# Nanobody variants against Rubrobacter xylanophilus adenine phosphoribosyltransferase

Target, adenine phosphoribosyltransferase: MNITERTIQVIRNRIRSVPDYPSPGVVFRDITPLMEDGPSLHAAVDALAEATRSLDYDRVISAEARGFVFGTALAYRSRKGLVLARKPGKLPREVISVSYELEYGTDSLEVHADAIPPGTRVLVADDLLATGGTARAMCELVEKSGGSVAGCAFLIELGFLEGRKKLLAGYDVISLINYHDPAAE

Starting nanobody, numbered sequentially along the chain: QLQLVETGGGLVKPGGSLRLSCVVSGNWFDYAVMAWVRQAPGKELEWVSSIVLIRGKTYYEDSVKGRFTISTDNAKNTLYLQMSSLKPEDTAVYYCARFSWGSIDDIKTHWGQGTQVTVSS

Predicted structure:
Amino acid sequence: MNITERTIQVIRNRIRSVPDYPSPGVVFRDITPLMEDGPSLHAAVDALAEATRSLDYDRVISAEARGFVFGTALAYRSRKGLVLARKPGKLPREVISVSYELEYGTDSLEVHADAIPPGTRVLVADDLLATGGTARAMCELVEKSGGSVAGCAFLIELGFLEGRKKLLAGYDVISLINYHDPAAE
Amino acid sequence: QLQLVETGGGLVKPGGSLRLSCVVSGNWFDYAVMAWVRQAPGKELEWVSSIVLIRGKTYYEDSVKGRFTISTDNAKNTLYLQMSSLKPEDTAVYYCARFSWGSIDDIKTHWGQGTQVTVSS
């Protein structure tokens, strides 16, 4: 097993699959054991930094609240700035907003209007790629600000939802761990 | 607002068959996972079967494999559970559930009201 495969296995072993949470028939992928273990957290952030090394970017954008954890760590590790995407009403200055539809309503994300100067290359980072809605909204915030999306990076992808193909088509998408089956693993 | 309504329950003898239906009112997204979950008297909720809407891949709890079939009719926004070779231990209230991954709050679940299935001699 090469070093990359060994690192991915260490990370995967620290993700706890919690069956029947929050409801019977759902398997929740709990990353808190990964975050609680210093060597594993370090390995995960290093793996994300290595996987995005060839992408040419100036800043990382991440969404509240869980996305801030890995987004901040990646930005620090890579010596890049961090842009915070937040729900409406949380940022104190002028914002740029994007709304997107969910099956049970509309959600929105905002960034400060000056957080992404025109021409800035931005990496979208989050702990989870599910349907891709949040990630797509961040891509749109970057582009609406006049920046460009260098790529999207995730710790975990729920591949059975096909967010990569449906909502993030045309973007470079990197994920460390991919779950192809909602009930397995 | 998303609503799930189950029908098709009833009393049936062991070895018999029933088909449960769950009509979804509101948005029918192919990004979701639909499921049947049951609760026998005095027992906890038990997952029975799931279908991933985008590809139609199905999953079953071991005790119902080969006897139950989950399916959908997307034109009617309807989920089905075809039950055959029914046993007394299949007696339960059967719920339709929809699992959705929305914003940053992870997983939302929508439940129907349930339909009673009783298998007895």

All structures and binding outcomes here are computational predictions, and none was measured.

## Variant 1: Arg55Ser/Ser103Phe

For Arg55Ser/Ser103Phe, binding was predicted to hold, and the starting design remained the reference. In CDR2, Ser55 lost the salt bridge that arginine had made with target Glu162. In CDR3, where Ser103 had no steady partner, phenylalanine packed against a target patch including Tyr100, Leu102 and Leu109. A gain may have offset a loss, but neither substitution was tested alone.

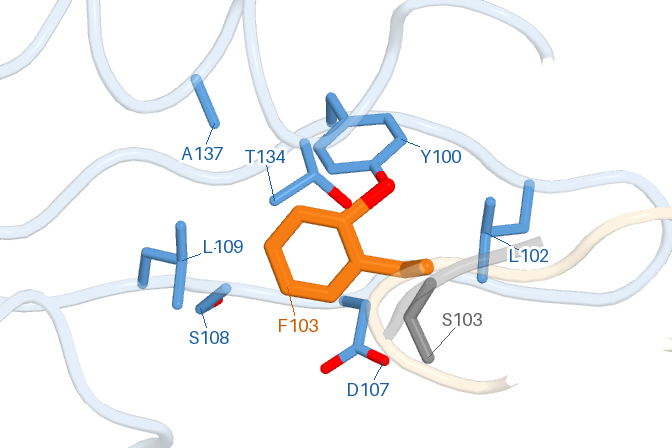
Ser103Phe, with the old side chain gray, the new one orange, and target residues including Tyr100, Leu102 and Leu109 blue. Here and below, any dashes link polar atoms that lie close in one sampled model; a bond that most other predictions lack is treated as absent in the text.

## Variant 2: His110Trp

There was reason to expect that His110Trp made binding neither stronger nor weaker, and it was not kept. Both rings rested on target Tyr104, so the larger one found no new partner. Elsewhere in CDR3, Phe99 lost contact with target Gly25, and Thr109 with target Ser23, at no evident net cost.

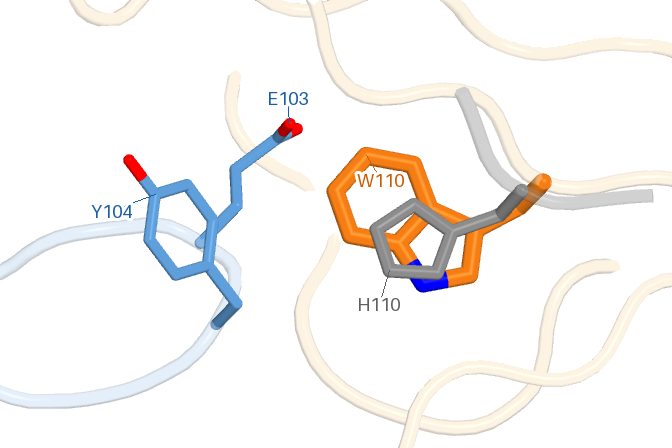
His110Trp beside target Glu103 and Tyr104.

## Variant 3: Phe29Ser/Ser103Leu

Carrying Phe29Ser/Ser103Leu, the binder was essentially unchanged in predicted binding, and the reference stood. In CDR1, Phe29 had packed against target Leu102 and Glu103, whereas serine only grazed Glu103. Binder Leu103 reached target Asp107, Ser108 and Gly133. Again, a pair that included a hydrophobic residue at binder position 103 made new contacts without a net benefit.

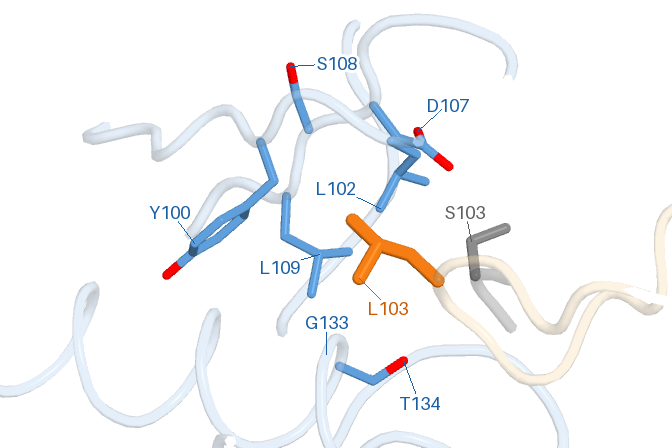
Ser103Leu among target residues including Asp107, Ser108 and Gly133.

## Variant 4: Val52Phe

Val52Phe appeared detrimental to modelled binding and was dropped. Val52 in CDR2 had fitted against target Phe160 and Pro182. The variant could not be placed reliably, so its contacts were unknown, but a phenyl ring may be too large for that hydrophobic spot.

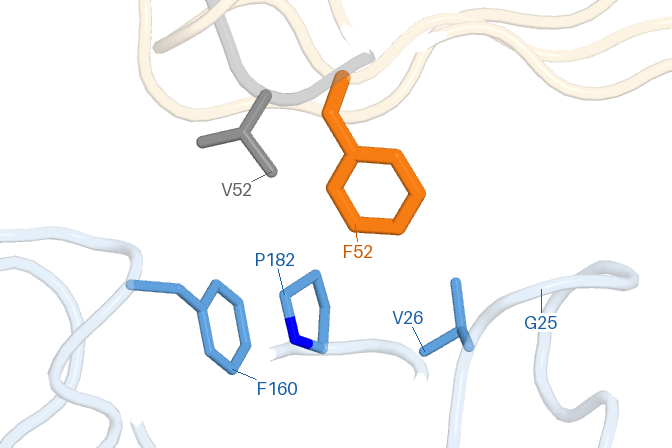
Val52Phe with target Gly25, Val26, Phe160 and Pro182.

## Variant 5: Ile107Arg

With Ile107Arg, the binder was predicted to bind far less tightly, and the reference was retained. Ile107 in CDR3 had lain against target Pro22 and Val26. No dependable binding geometry emerged for the variant. A long, charged side chain plausibly suits these nonpolar partners poorly, since they cannot replace the water it would shed.

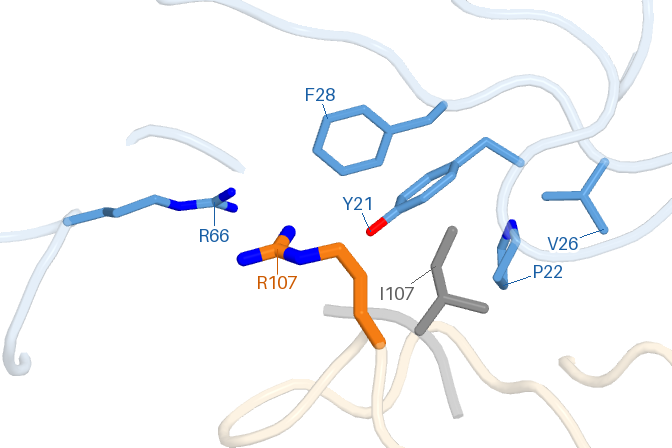
Ile107Arg near target Tyr21, Pro22, Val26, Phe28 and Arg66.

## Variant 6: Ile54Trp

For Ile54Trp, binding was expected to fall, and the substitution was set aside. Ile54 in CDR2 had packed against target Glu162 and Lys166. The variant's placement was uncertain, leaving crowding by the bulky indole as only a possible explanation.

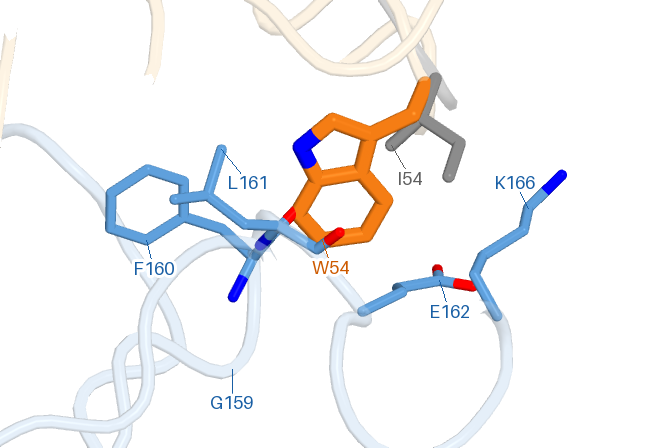
Ile54Trp laid onto the reference pose, with target residues including Phe160, Glu162 and Lys166.

## Variant 7: Asn27Thr

There was reason to expect that Asn27Thr left binding about where it was, and the reference did not change. Asn27 in CDR1 had hydrogen-bonded to the backbone of target Glu103, which threonine only brushed. Binder His110 also lost contact with target Tyr104. Neither interaction seemed essential.

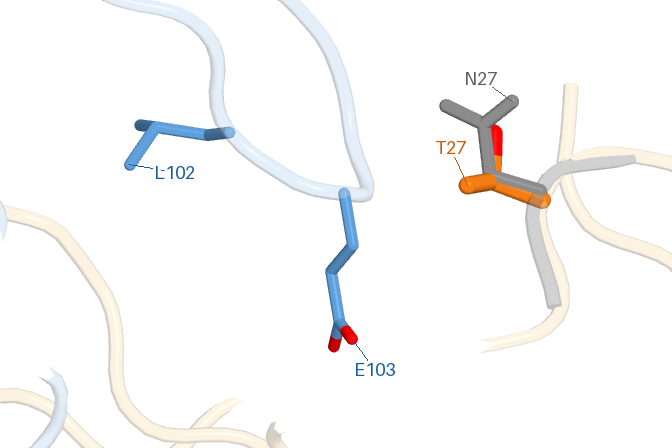
Asn27Thr beside target Leu102 and Glu103.

## Variant 8: Thr109Ser

Carrying Thr109Ser, the binder was impaired in predicted binding relative to the reference, which stayed in place. Thr109 in CDR3 had both packed against and hydrogen-bonded to target Ser23. Serine keeps the hydroxyl, so the missing methyl group may matter for packing or loop shape. The contacts could not settle this: the variant had no trustworthy pose, and His110Trp had lost the same Ser23 contacts without penalty.

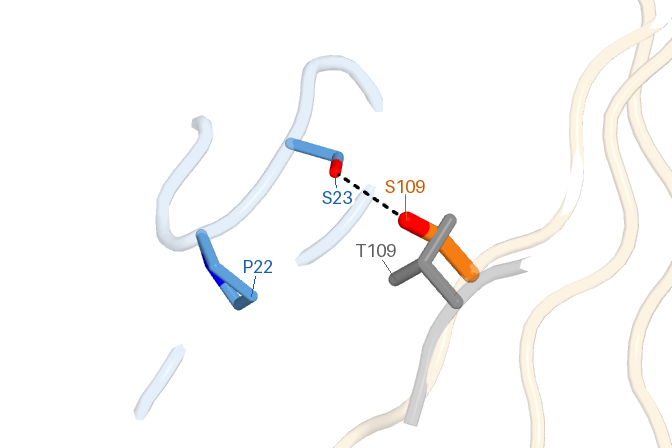
Thr109Ser next to target Pro22 and Ser23.

## Variant 9: Arg55Tyr/Ser103Gly

Arg55Tyr/Ser103Gly appeared detrimental to computed binding and was not carried forward. The complex was too uncertain for new contacts to be read. Tyrosine cannot reproduce the salt bridge from binder Arg55 to target Glu162, and glycine could loosen CDR3 while offering none of the packing seen with Phe103. Either substitution could have been responsible.

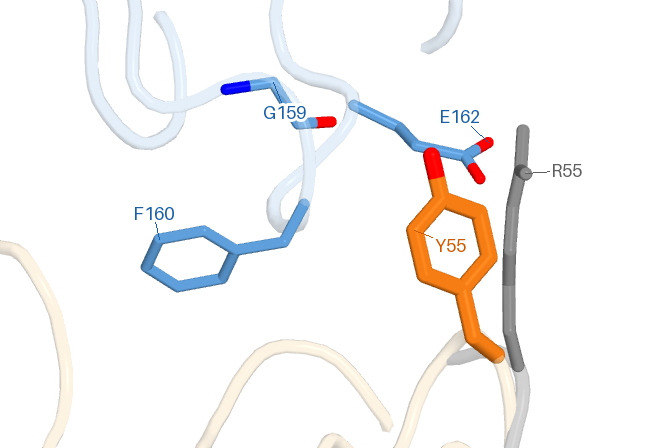
Arg55Tyr laid onto the reference pose, with target Gly159, Phe160 and Glu162.

## Variant 10: Ile107Glu/Lys108Phe

With Ile107Glu/Lys108Phe, the binder was modelled as binding far less tightly, and both substitutions were discarded. Binder Ile107 had contacted target Pro22 and Val26, and its neighbour Lys108 had lain along target Tyr104. The replacements could not be located with confidence. Together with Ile107Arg, this suggested that position 107 tolerates neither charge, although Lys108Phe may have contributed.

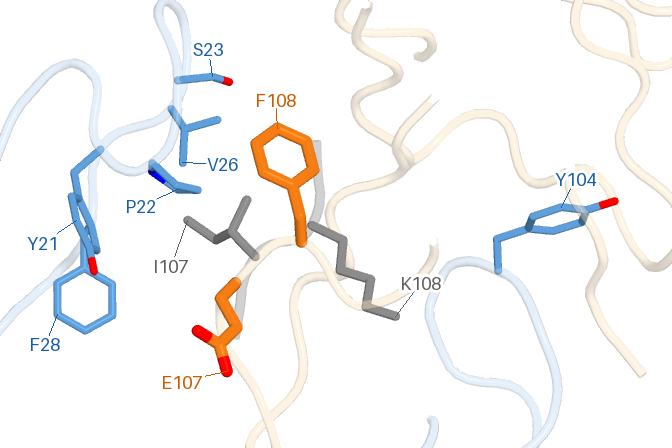
Ile107Glu/Lys108Phe with target residues including Pro22, Val26, Phe28 and Tyr104.

## Variant 11: Trp101Phe/Gly102Tyr

For Trp101Phe/Gly102Tyr, the prediction was that binding would hold, and the pair was not adopted. In CDR3, Phe101 kept tryptophan's contacts with target Leu158, Phe160 and Leu161 but no longer reached Ala130. Binder Tyr102 packed against target Leu102, Glu103 and Tyr104, a stretch that glycine had hardly touched. The changes may have cancelled, or each may have mattered little.

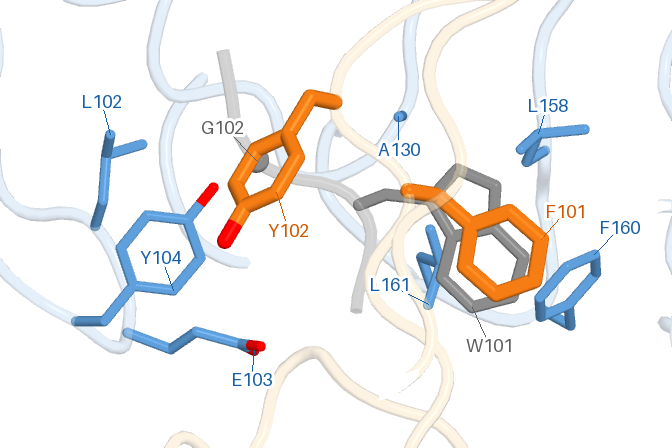
Trp101Phe/Gly102Tyr with target residues including Leu102, Tyr104, Ala130 and Phe160.

## Variant 12: Ile54Leu/Thr109Gly

There was reason to expect that Ile54Leu/Thr109Gly made binding weaker, so the starting design was still the reference. Binder Ile54 had contacted target Glu162 and Lys166, and binder Thr109 had engaged target Ser23. No reliable arrangement was found for the variant. Losing threonine's branched side chain would fit the Thr109Ser result, but leucine's part could not be separated.

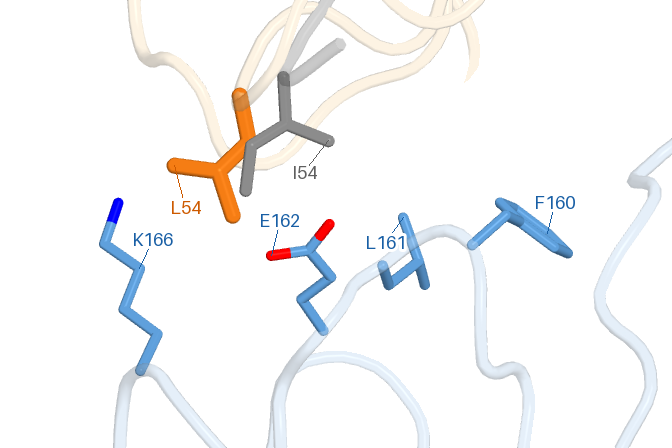
Ile54Leu near target Phe160, Leu161, Glu162 and Lys166.

## Variant 13: Tyr31Ser

Carrying Tyr31Ser, the binder was greatly improved in predicted binding and became the new reference. Tyr31 in CDR1 had packed against target Thr131 and Lys166. Serine kept the Thr131 contact and formed a hydrogen bond to Lys166. Binder Ser103 also met target Asp107, and binder Ile104 gained a backbone hydrogen bond to target Thr134, although that bond had appeared in variants 1 and 3 without a net gain.

The small polar side chain may have let the loops seat better. The improvement came even though binder Phe29 left target Leu102 and binder Asp105 approached the like-charged target Asp126.

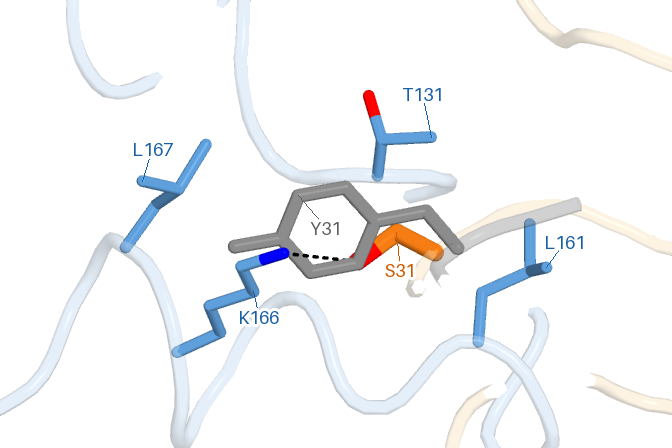
Tyr31Ser with target Thr131, Leu161, Lys166 and Leu167.

## Variant 14: Phe29Ser/Phe99Val

Added to Tyr31Ser, Phe29Ser/Phe99Val appeared beneficial to predicted binding, and this variant became the reference. Binder Ser29 kept phenylalanine's contact with target Glu103. In CDR3, Val99 stayed on target Val26 but gave up Gly25, while framework Trp111 gained contact with target Ser23. Less bulk may have let that target loop settle against the framework, but neither substitution could be credited alone.

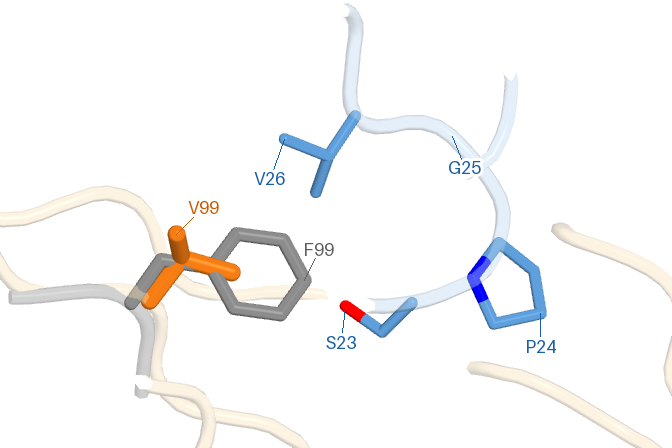
Phe99Val beside target Ser23, Pro24, Gly25 and Val26.

## Variant 15: Trp101Tyr

With Trp101Tyr, the binder was predicted to bind about as tightly as the reference, and tryptophan was retained. Like phenylalanine earlier, tyrosine kept target Leu158, Phe160 and Leu161 and lost Ala130. Binder Ser103 also lost its hydrogen bond and packing with target Asp107. A smaller aromatic ring seemed sufficient for the hydrophobic patch.

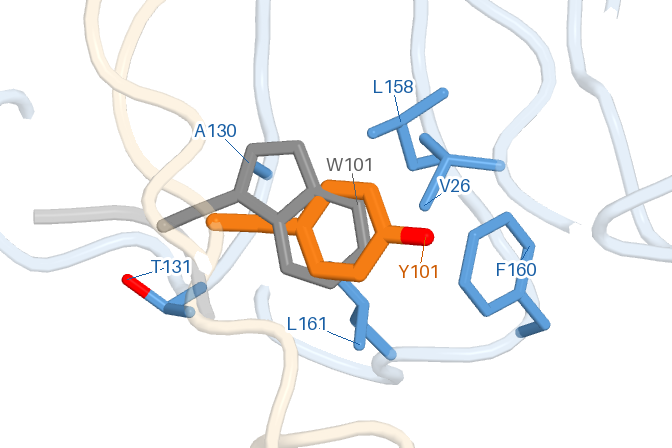
Trp101Tyr with target residues including Ala130, Leu158, Phe160 and Leu161.

## Final design: Phe29Ser/Tyr31Ser/Phe99Val

Variant 14 was the best overall. Its predicted binding was far better than that of the starting design, and its interface was modelled with moderate confidence.

Final sequence: QLQLVETGGGLVKPGGSLRLSCVVSGNWSDSAVMAWVRQAPGKELEWVSSIVLIRGKTYYEDSVKGRFTISTDNAKNTLYLQMSSLKPEDTAVYYCARVSWGSIDDIKTHWGQGTQVTVSS

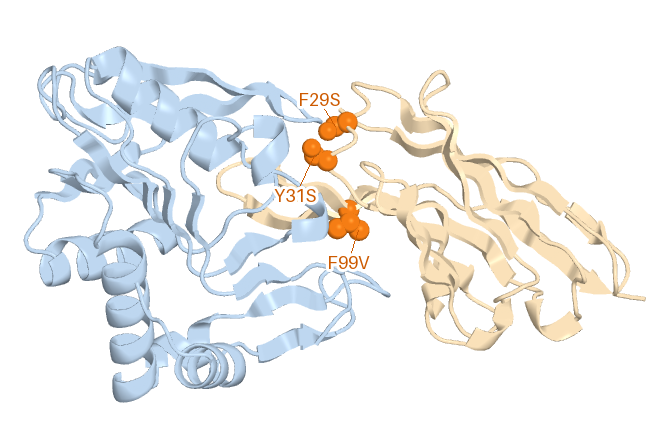
The final complex, with the target pale blue, the binder pale orange and the Phe29Ser/Tyr31Ser/Phe99Val side chains as orange spheres.

## What the predictions favored

The predictions favored a small hydrogen-bonding residue at binder position 31, facing target Thr131 and Lys166. On that background they also favored the smaller pair Ser29 and Val99. The target's hydrophobic surfaces were suited by an aromatic residue at binder position 101, compact Val52 against target Phe160 and Pro182, and nonpolar Ile107 beside target Pro22. Binder Ile54 and Thr109 were best left in place.

Binder Asp30, Arg55 and Arg98 made salt bridges with target Lys166, Glu162 and Glu103, respectively, and framework Val37, Leu45, Trp47 and Trp111 surrounded target Pro24, though none of these was tested alone.

The predictions argued against charge at binder position 107, aromatic bulk at 31, 52 or 54, and trimming Thr109. Variants with larger side chains at 102, 103 or 110 brought no net gain, so extra packing alone was a poor guide to predicted binding.